The starting design was a nanobody modelled against a bacterial HigA family addiction module antidote protein, which it met with all three CDR loops and part of its framework. Every structure and binding effect here was computed, by building models of the interface and evaluating them, and none was measured.

Target sequence: MHIPANRPPTHPGKILKEEFLILMGITQQELANQLKMSYQRISEIVNEKRGISESTALRLAKFFDTSVEFWFNLQRACNLYYAQKKNLKY

Starting nanobody: EVQLVESGGGLVQPGGSLRLSCAASDYIERIAWVGWYRQAPGKGREFVAAITKKGRIRYADSVKGRFTISRDNSKNTVYLQMNSLRAEDTAVYYCAALRVEDGVYRYWGQGTQVTVSS

Backbone model:
């Protein structure tokens, strides 16, 4: 199995920003407050600098009424892509 | 794959009411959220209201207290009750849905015109 050389899967932070926050008019500060998380952590996730931890996935699922697996699977796809790409270089 | 059909738009006087419906062509229990957006001539599309699968609701500040979103899963339909309508509410109203079951898919309806005219 090969992954496209130049097309990583969409980061869960981009999904959070574009499909939830922007579309629902929720600011990053408002989300941080609602999830009881720091603004810095939310900002890092939506800017794709930080992945979604198990704790964050649980909070997002509860707040947005998604499954926890939705967030886990988005993060897992990213993790697998970069792990496979790293292994293919060797 | 999922089709959304808006209805209920029309011409109404300021202070009047309209009820918009967004009917889905497939089971909406697989949809993470359904929202209403509007676009006035020459403006971008703006968020109005949204409801999640389990009934969490959010409104734009400009409509809070006047609009009510609701969901009837047995009819695969989301409603927007619009009361105390103002000229500034004039726009094409769009329904959108986000499905997250087996990927991330966003669907838009065709829009229904709401005109508030004195």
């Amino acid at each position: 199995m090969h992954i496209p050389a130049n097309r990583p899967p969409t980061h869960p932070g981009k999904i959070l920003k574009e499909e939830f926050l922007i579309l629902m008019g929720i600011t990053q500060q408002e989300l941080a407050n609602q999830l009881k998380m720091s603004y810095q952590r939310i900002s890092e996730i939506v800017n794709e600098k930080r992945g979604i931890s198990e704790s964050t996935a649980l909070r997002l699922a509860k707040f947005f009424d998604t499954s926890v697996e939705f967030w886990f699977n988005l993060q897992r796809a990213c993790n697998l892509y970069y792990a496979q790409k790293k292994n293919l270089k060797y | 794959e999922v089709q959304l059909v808006e209805s209920g738009g029309g011409l109404v006087q300021p202070g009047g009411s309209l009820r918009l419906s967004c009917a889905a062509s497939d089971y909406i229990e697989r949809i993470a959220w359904v929202g209403w957006y509007r676009q006035a001539p020459g403006k971008g599309r703006e968020f109005v209201a949204a409801i999640t699968k389990k009934g969490r609701i959010r409104y734009a500040d400009s409509v809070k207290g006047r609009f009510t979103i609701s969901r009837d899963n047995s009819k695969n339909t989301v409603y927007l009750q619009m009361n105390s309508l103002r000229a500034e509410d004039t726009a094409v109203y769009y329904c959108a849905a986000l499905r997250v079951e087996d990927g991330v898919y966003r669907y838009w309806g065709q829009g229904t015109q709401v005109t508030v005219s004195s």

Residues are numbered sequentially along each chain, not by an antibody scheme. In CDR1, W33 lay against the target's F20, L23 and M24 and hydrogen-bonded to the backbone of its E19. Framework residues Y37 and F47 helped cover that hydrophobic patch. CDR2 ran from the target's D65 to its E30, while CDR3 sat over its E19, F20 and F70. Each step mutated the working design, the best nanobody found up to that point.

The first step was R58->I/R106->M. In CDR2, R58 had hydrogen-bonded to the target's backbone at M24 and G25 and formed a salt bridge with E30. In CDR3, R106 had paired with the target's E19 and touched L23. Predicted binding was much weaker. The variant could not be placed reliably, though losing two salt bridges at once is a plausible cause.

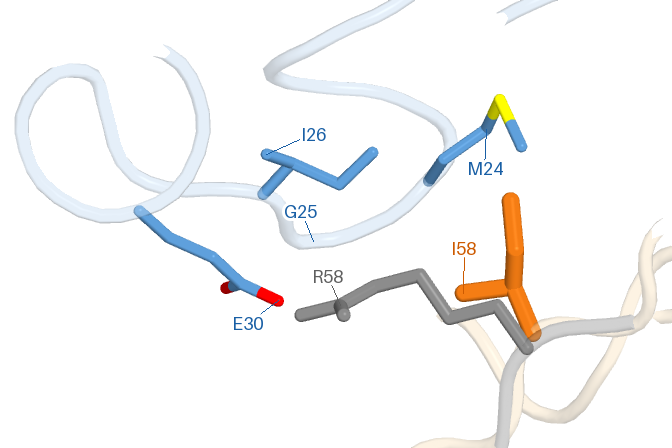
R58->I laid onto the earlier pose near target M24, G25, I26 and E30, with the old side chain gray, the new one orange and the target blue. Each close-up shows one of several predicted models, with close polar atoms joined by dashes; the text follows the consensus of the predictions, so the two can differ.

Next, T52->W/R106->Y replaced a small CDR2 residue that hydrogen-bonded to the target's D65, along with the arginine paired with its E19. Predicted affinity fell. With no trustworthy pose to inspect, either the tryptophan's bulk or the missing charge could have been responsible.

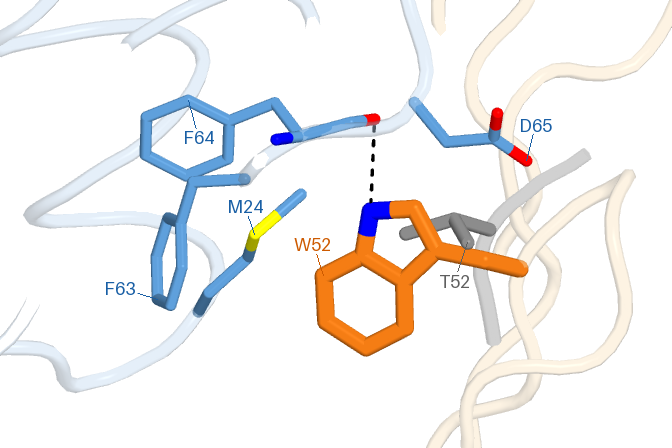
T52->W beside target M24, F63, F64 and D65.

R56->F/R58->V exchanged two CDR2 arginines for hydrophobic residues. R56 had rested on the target's F63 and bonded to its backbone, while R58 had reached its M24, G25, I26 and E30. Predicted binding was about the same, so the starting design stayed. F56 lay against the target's I26, Q34 and F63, and V58 against G25 and I26. The new packing may have offset the lost polar contacts.

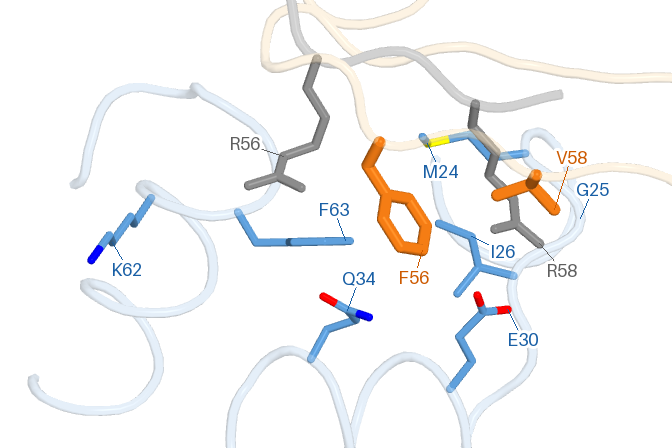
R56->F/R58->V with target G25, I26, E30, Q34 and F63.

R58->I was then tried alone, removing the side chain that bonded to the target's backbone and E30. Predicted affinity was essentially unchanged, and the mutation was not kept. I58 still touched the target's M24 and I26. This suggests that the first step's loss came from changing R106, or from changing both arginines together.

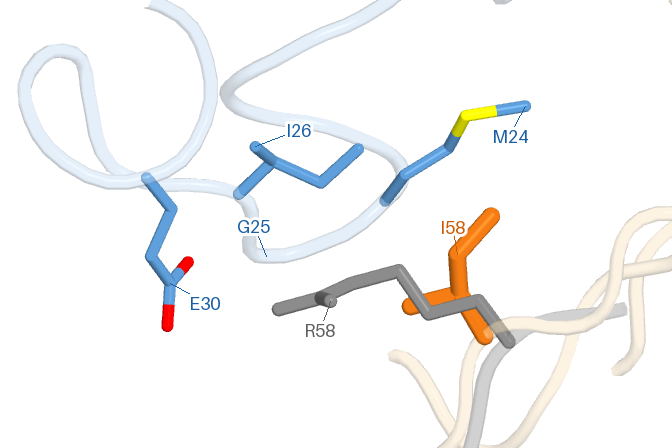
R58->I near target M24, G25, I26 and E30.

K53->R/R58->K swapped two CDR2 side chains while preserving their charges. K53 had only grazed the target's D65, and R58 had paired with its E30. Predicted binding was stronger, and this became the working design. R53 hydrogen-bonded to the target's D65 backbone, K58 kept the links to its G25 and E30, and the binder's F47 gained contact with that G25. Arginine's longer reach at 53 may have helped, but neither mutation was tested alone.

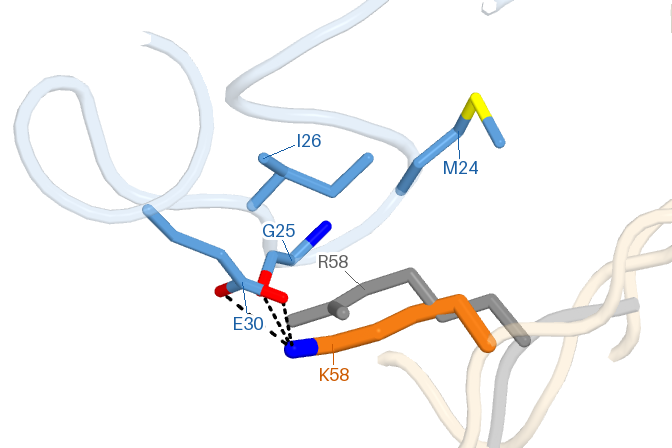
R58->K near target M24, G25, I26 and E30.

K58->Q/V100->Q put glutamine in place of that lysine and of a CDR3 valine nestled against the target's F20, T66 and F70. Predicted affinity dropped sharply. Q58 retained only the target's I26, and Q100 only its F70. A polar amide probably suited the aromatic patch poorly, and the lost bonds at 58 may have added to the cost.

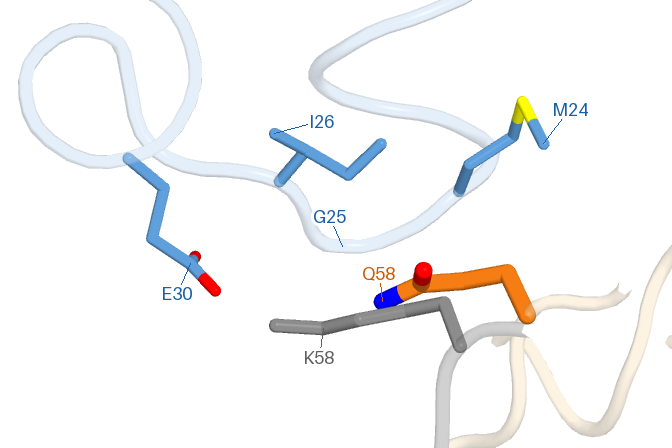
K58->Q near target M24, G25, I26 and E30.

T52->R put a long, charged side chain where threonine had bonded to the target's D65. The result was much weaker predicted binding. Rather than pairing with the aspartate, R52 lay on the target's M24 and F63, and the binder's W33 and R56 lost their hydrogen bonds to the target's backbone. Arginine seems to have been too large to fit without disturbing its neighbours.

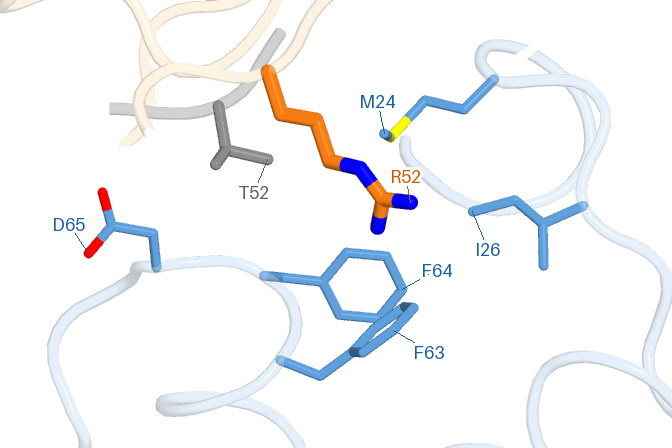
T52->R among target M24, I26, F63, F64 and D65.

V34->I/G103->I enlarged residues in CDR1 and CDR3 that had no consistent contact with the target. Predicted affinity was far lower. Neither isoleucine engaged the target, yet the binder's W33 lost its hold on the target's E19 backbone and F20. Direct contacts do not explain this, although a change in loop shape could.

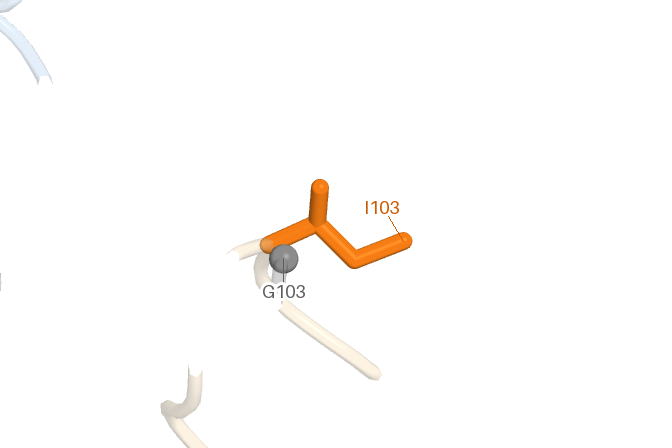
G103->I, with no target residue close enough to be drawn.

T52->I/G55->D changed two CDR2 residues by the target's D65, which the threonine had bonded to and the glycine had just brushed. Predicted binding weakened greatly, and no dependable pose emerged. Isoleucine lacks threonine's hydroxyl, and a new aspartate might repel D65, but both explanations rest on chemistry alone.

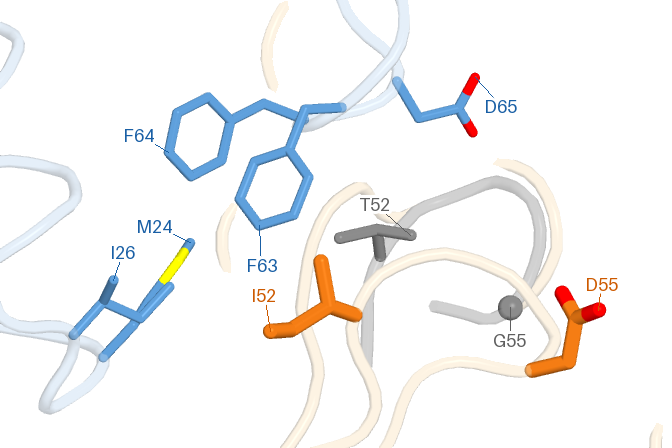
T52->I/G55->D near target M24, I26, F63, F64 and D65.

R56->M/V100->T altered the arginine on the target's F63 and the valine on its F20, T66 and F70. Predicted affinity came out lower. M56 still touched F63 but made no hydrogen bond, T100 kept only F70, and the binder's T52 let go of the target's D65. Either site could have contributed.

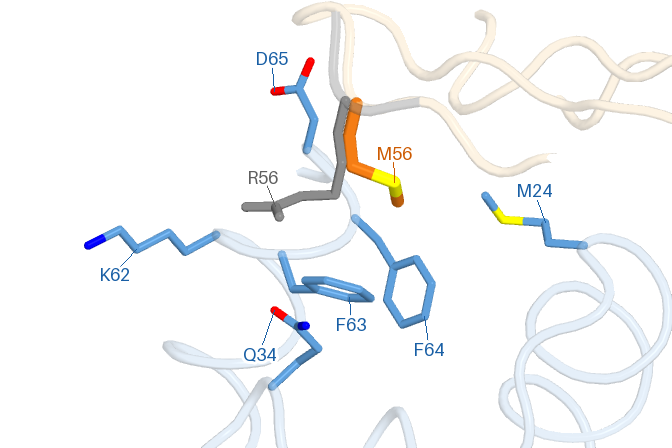
R56->M with target Q34, K62, F63 and D65.

In CDR3, L98->F/R106->D replaced a leucine lying on the target's E19 and F20 and reversed the charge that paired with E19. Binding was predicted to be weaker. F98 met the target's L23 instead, and D106 made no lasting contact. An acid was probably unwelcome near that glutamate, and the ring may not have fitted the leucine's space.

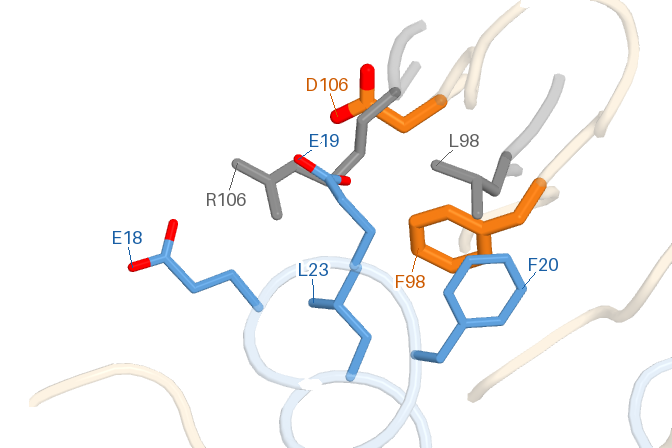
L98->F/R106->D near target E18, E19, F20 and L23.

R56->Y placed an aromatic ring where arginine had touched the target's F63 and bonded to its backbone. Predicted affinity rose, and the mutation joined the working design. Y56 spread across the target's I26, Q34 and F63. Nearby, the binder's T52 traded the target's D65 for M24, R53 formed a salt bridge with D65, and K54 bonded to the target's K62 backbone. The ring's broader packing and this resettling of CDR2 probably both mattered.

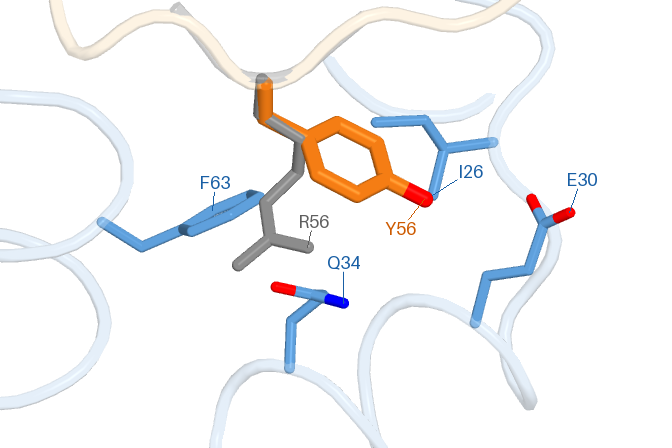
R56->Y, with the old binder laid onto the new pose, beside target I26, E30, Q34 and F63.

V100->T, this time alone, exchanged a methyl for a hydroxyl against the target's F20, T66 and F70. Predicted binding weakened. Of those partners, T100 kept only F70. Because valine and threonine are nearly the same shape, this points to a preference for a nonpolar side chain, consistent with the earlier glutamine variant.

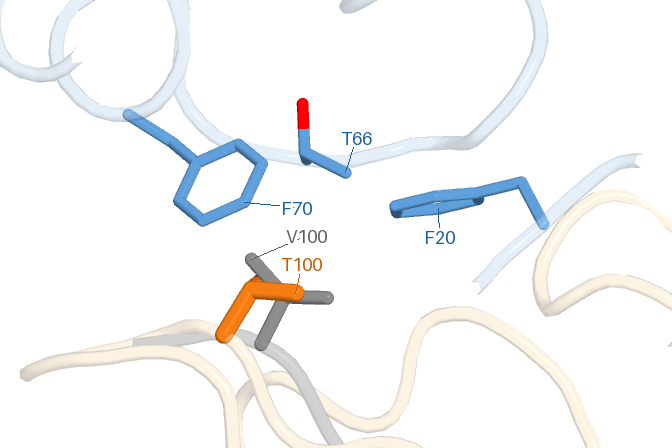
V100->T against target F20, T66 and F70.

K58->N/G103->I changed the lysine paired with the target's E30 and a glycine now skimming its F70. Predicted affinity was lower. N58 hydrogen-bonded to the target's M24 and G25 backbone, and the binder's Y56 gained a bond to E30, while I103 hardly met the target. These contacts offer no clear reason for the loss, but CDR3 may have needed glycine's flexibility.

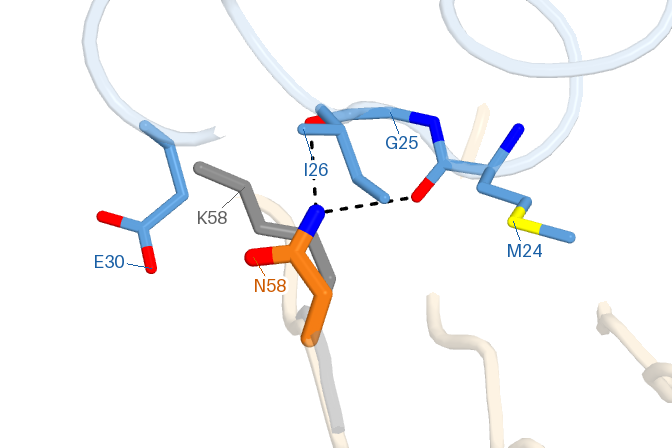
K58->N near target M24, G25, I26 and E30.

L98->Y/V104->F brought two rings into CDR3, where the leucine had touched the target's E19 and F20 and the valine its E19 and F70. Predicted binding was far weaker. F104 added contact with F20, but Y98 shifted to the target's L23, and the binder's W33 lost its backbone hydrogen bond. The F98 variant had shown the same pattern, suggesting that rings crowd this position.

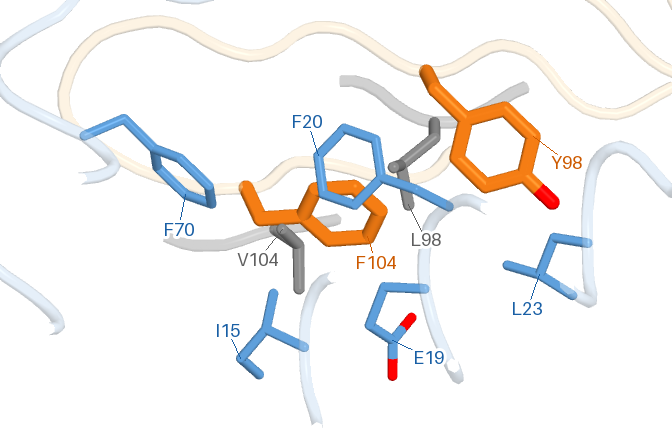
L98->Y/V104->F with target I15, E19, F20, L23 and F70.

R30->N/K58->N replaced a CDR1 arginine that had no regular target partner, together with the lysine on the target's G25 and E30. Predicted affinity was higher, making this the working design. N30 stayed clear of the target. N58 bonded to the target's M24 and G25 backbone and touched I26, and Y56 again bonded to its E30. The contrast with K58->N/G103->I casts suspicion on the isoleucine there, though the gain here cannot be assigned to either asparagine alone.

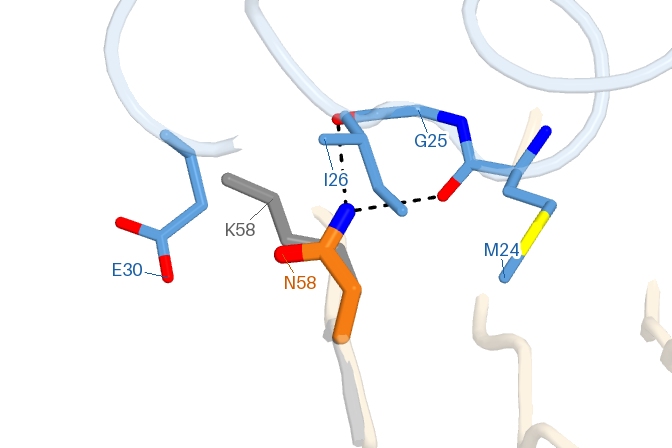
K58->N beside target M24, G25, I26 and E30.

A32->P changed a CDR1 alanine that lightly touched the target's F20 and F64. Predicted binding became much weaker. P32 reached the target's D65, but the neighbouring W33 lost its bond to the target's E19 and its contact with F20. Proline's rigid backbone probably pulled the tryptophan out of position.

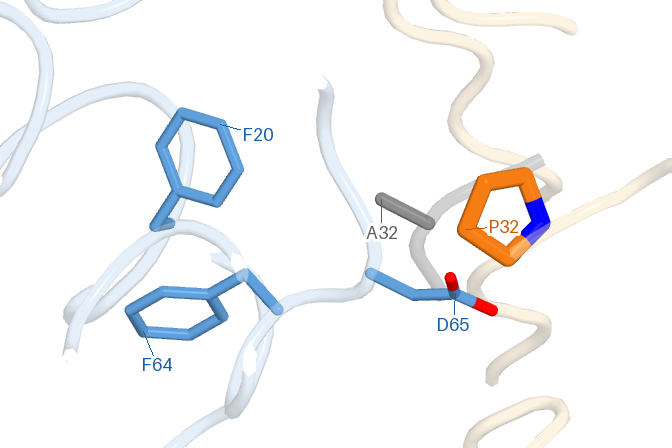
A32->P near target F20, F64 and D65.

Y56->F/L98->I removed the hydroxyl bonded to the target's E30 and reshaped the side chain on its E19 and F20. Predicted affinity declined. F56 preserved the ring's packing without the hydrogen bond, while I98 left both partners and only grazed the target's L23. Either loss could account for the result.

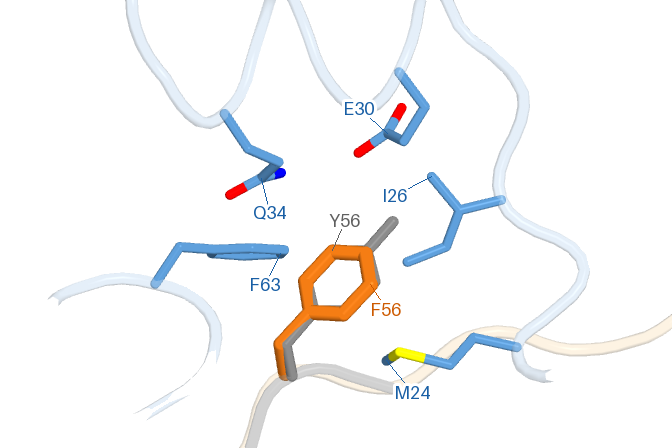
Y56->F with target M24, I26, E30, Q34 and F63.

The best design overall carried R30->N/K53->R/R56->Y/R58->N. Its predicted binding was much stronger than the starting design's, and its interface was modelled with confidence.

Final nanobody: EVQLVESGGGLVQPGGSLRLSCAASDYIENIAWVGWYRQAPGKGREFVAAITRKGYINYADSVKGRFTISRDNSKNTVYLQMNSLRAEDTAVYYCAALRVEDGVYRYWGQGTQVTVSS

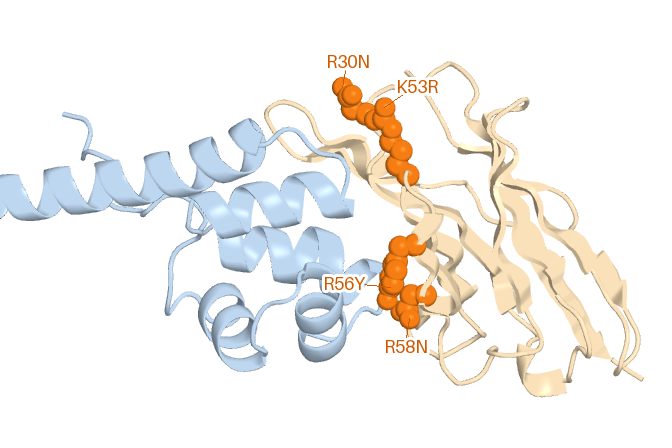
The final complex, with the target pale blue, the binder pale orange and the side chains that differ from the start as orange spheres.

The predictions favor a binder that covers the target's F20, L23, M24 and F70 with closely fitting hydrophobic side chains. On the nanobody, that means W33, Y37 and F47, with leucine at 98 and valines at 100 and 104. Around this core, they favor arginines at 53 and 106, facing the target's D65 and E19. Tyrosine suits 56, where it can lie on the target's I26, Q34 and F63 while bonding to E30. Position 58 is more tolerant and need not be charged, with asparagine able to bond to the target's backbone.

The models argue against larger residues at binder position 52, polar ones at 100 and proline at 32. Replacing L98, G103 or R106 also went with weaker predicted binding, although always alongside another mutation. Many of the largest predicted losses broke the hydrogen bond from W33 to the target's E19 backbone, so that contact is worth checking even when the mutation lies elsewhere.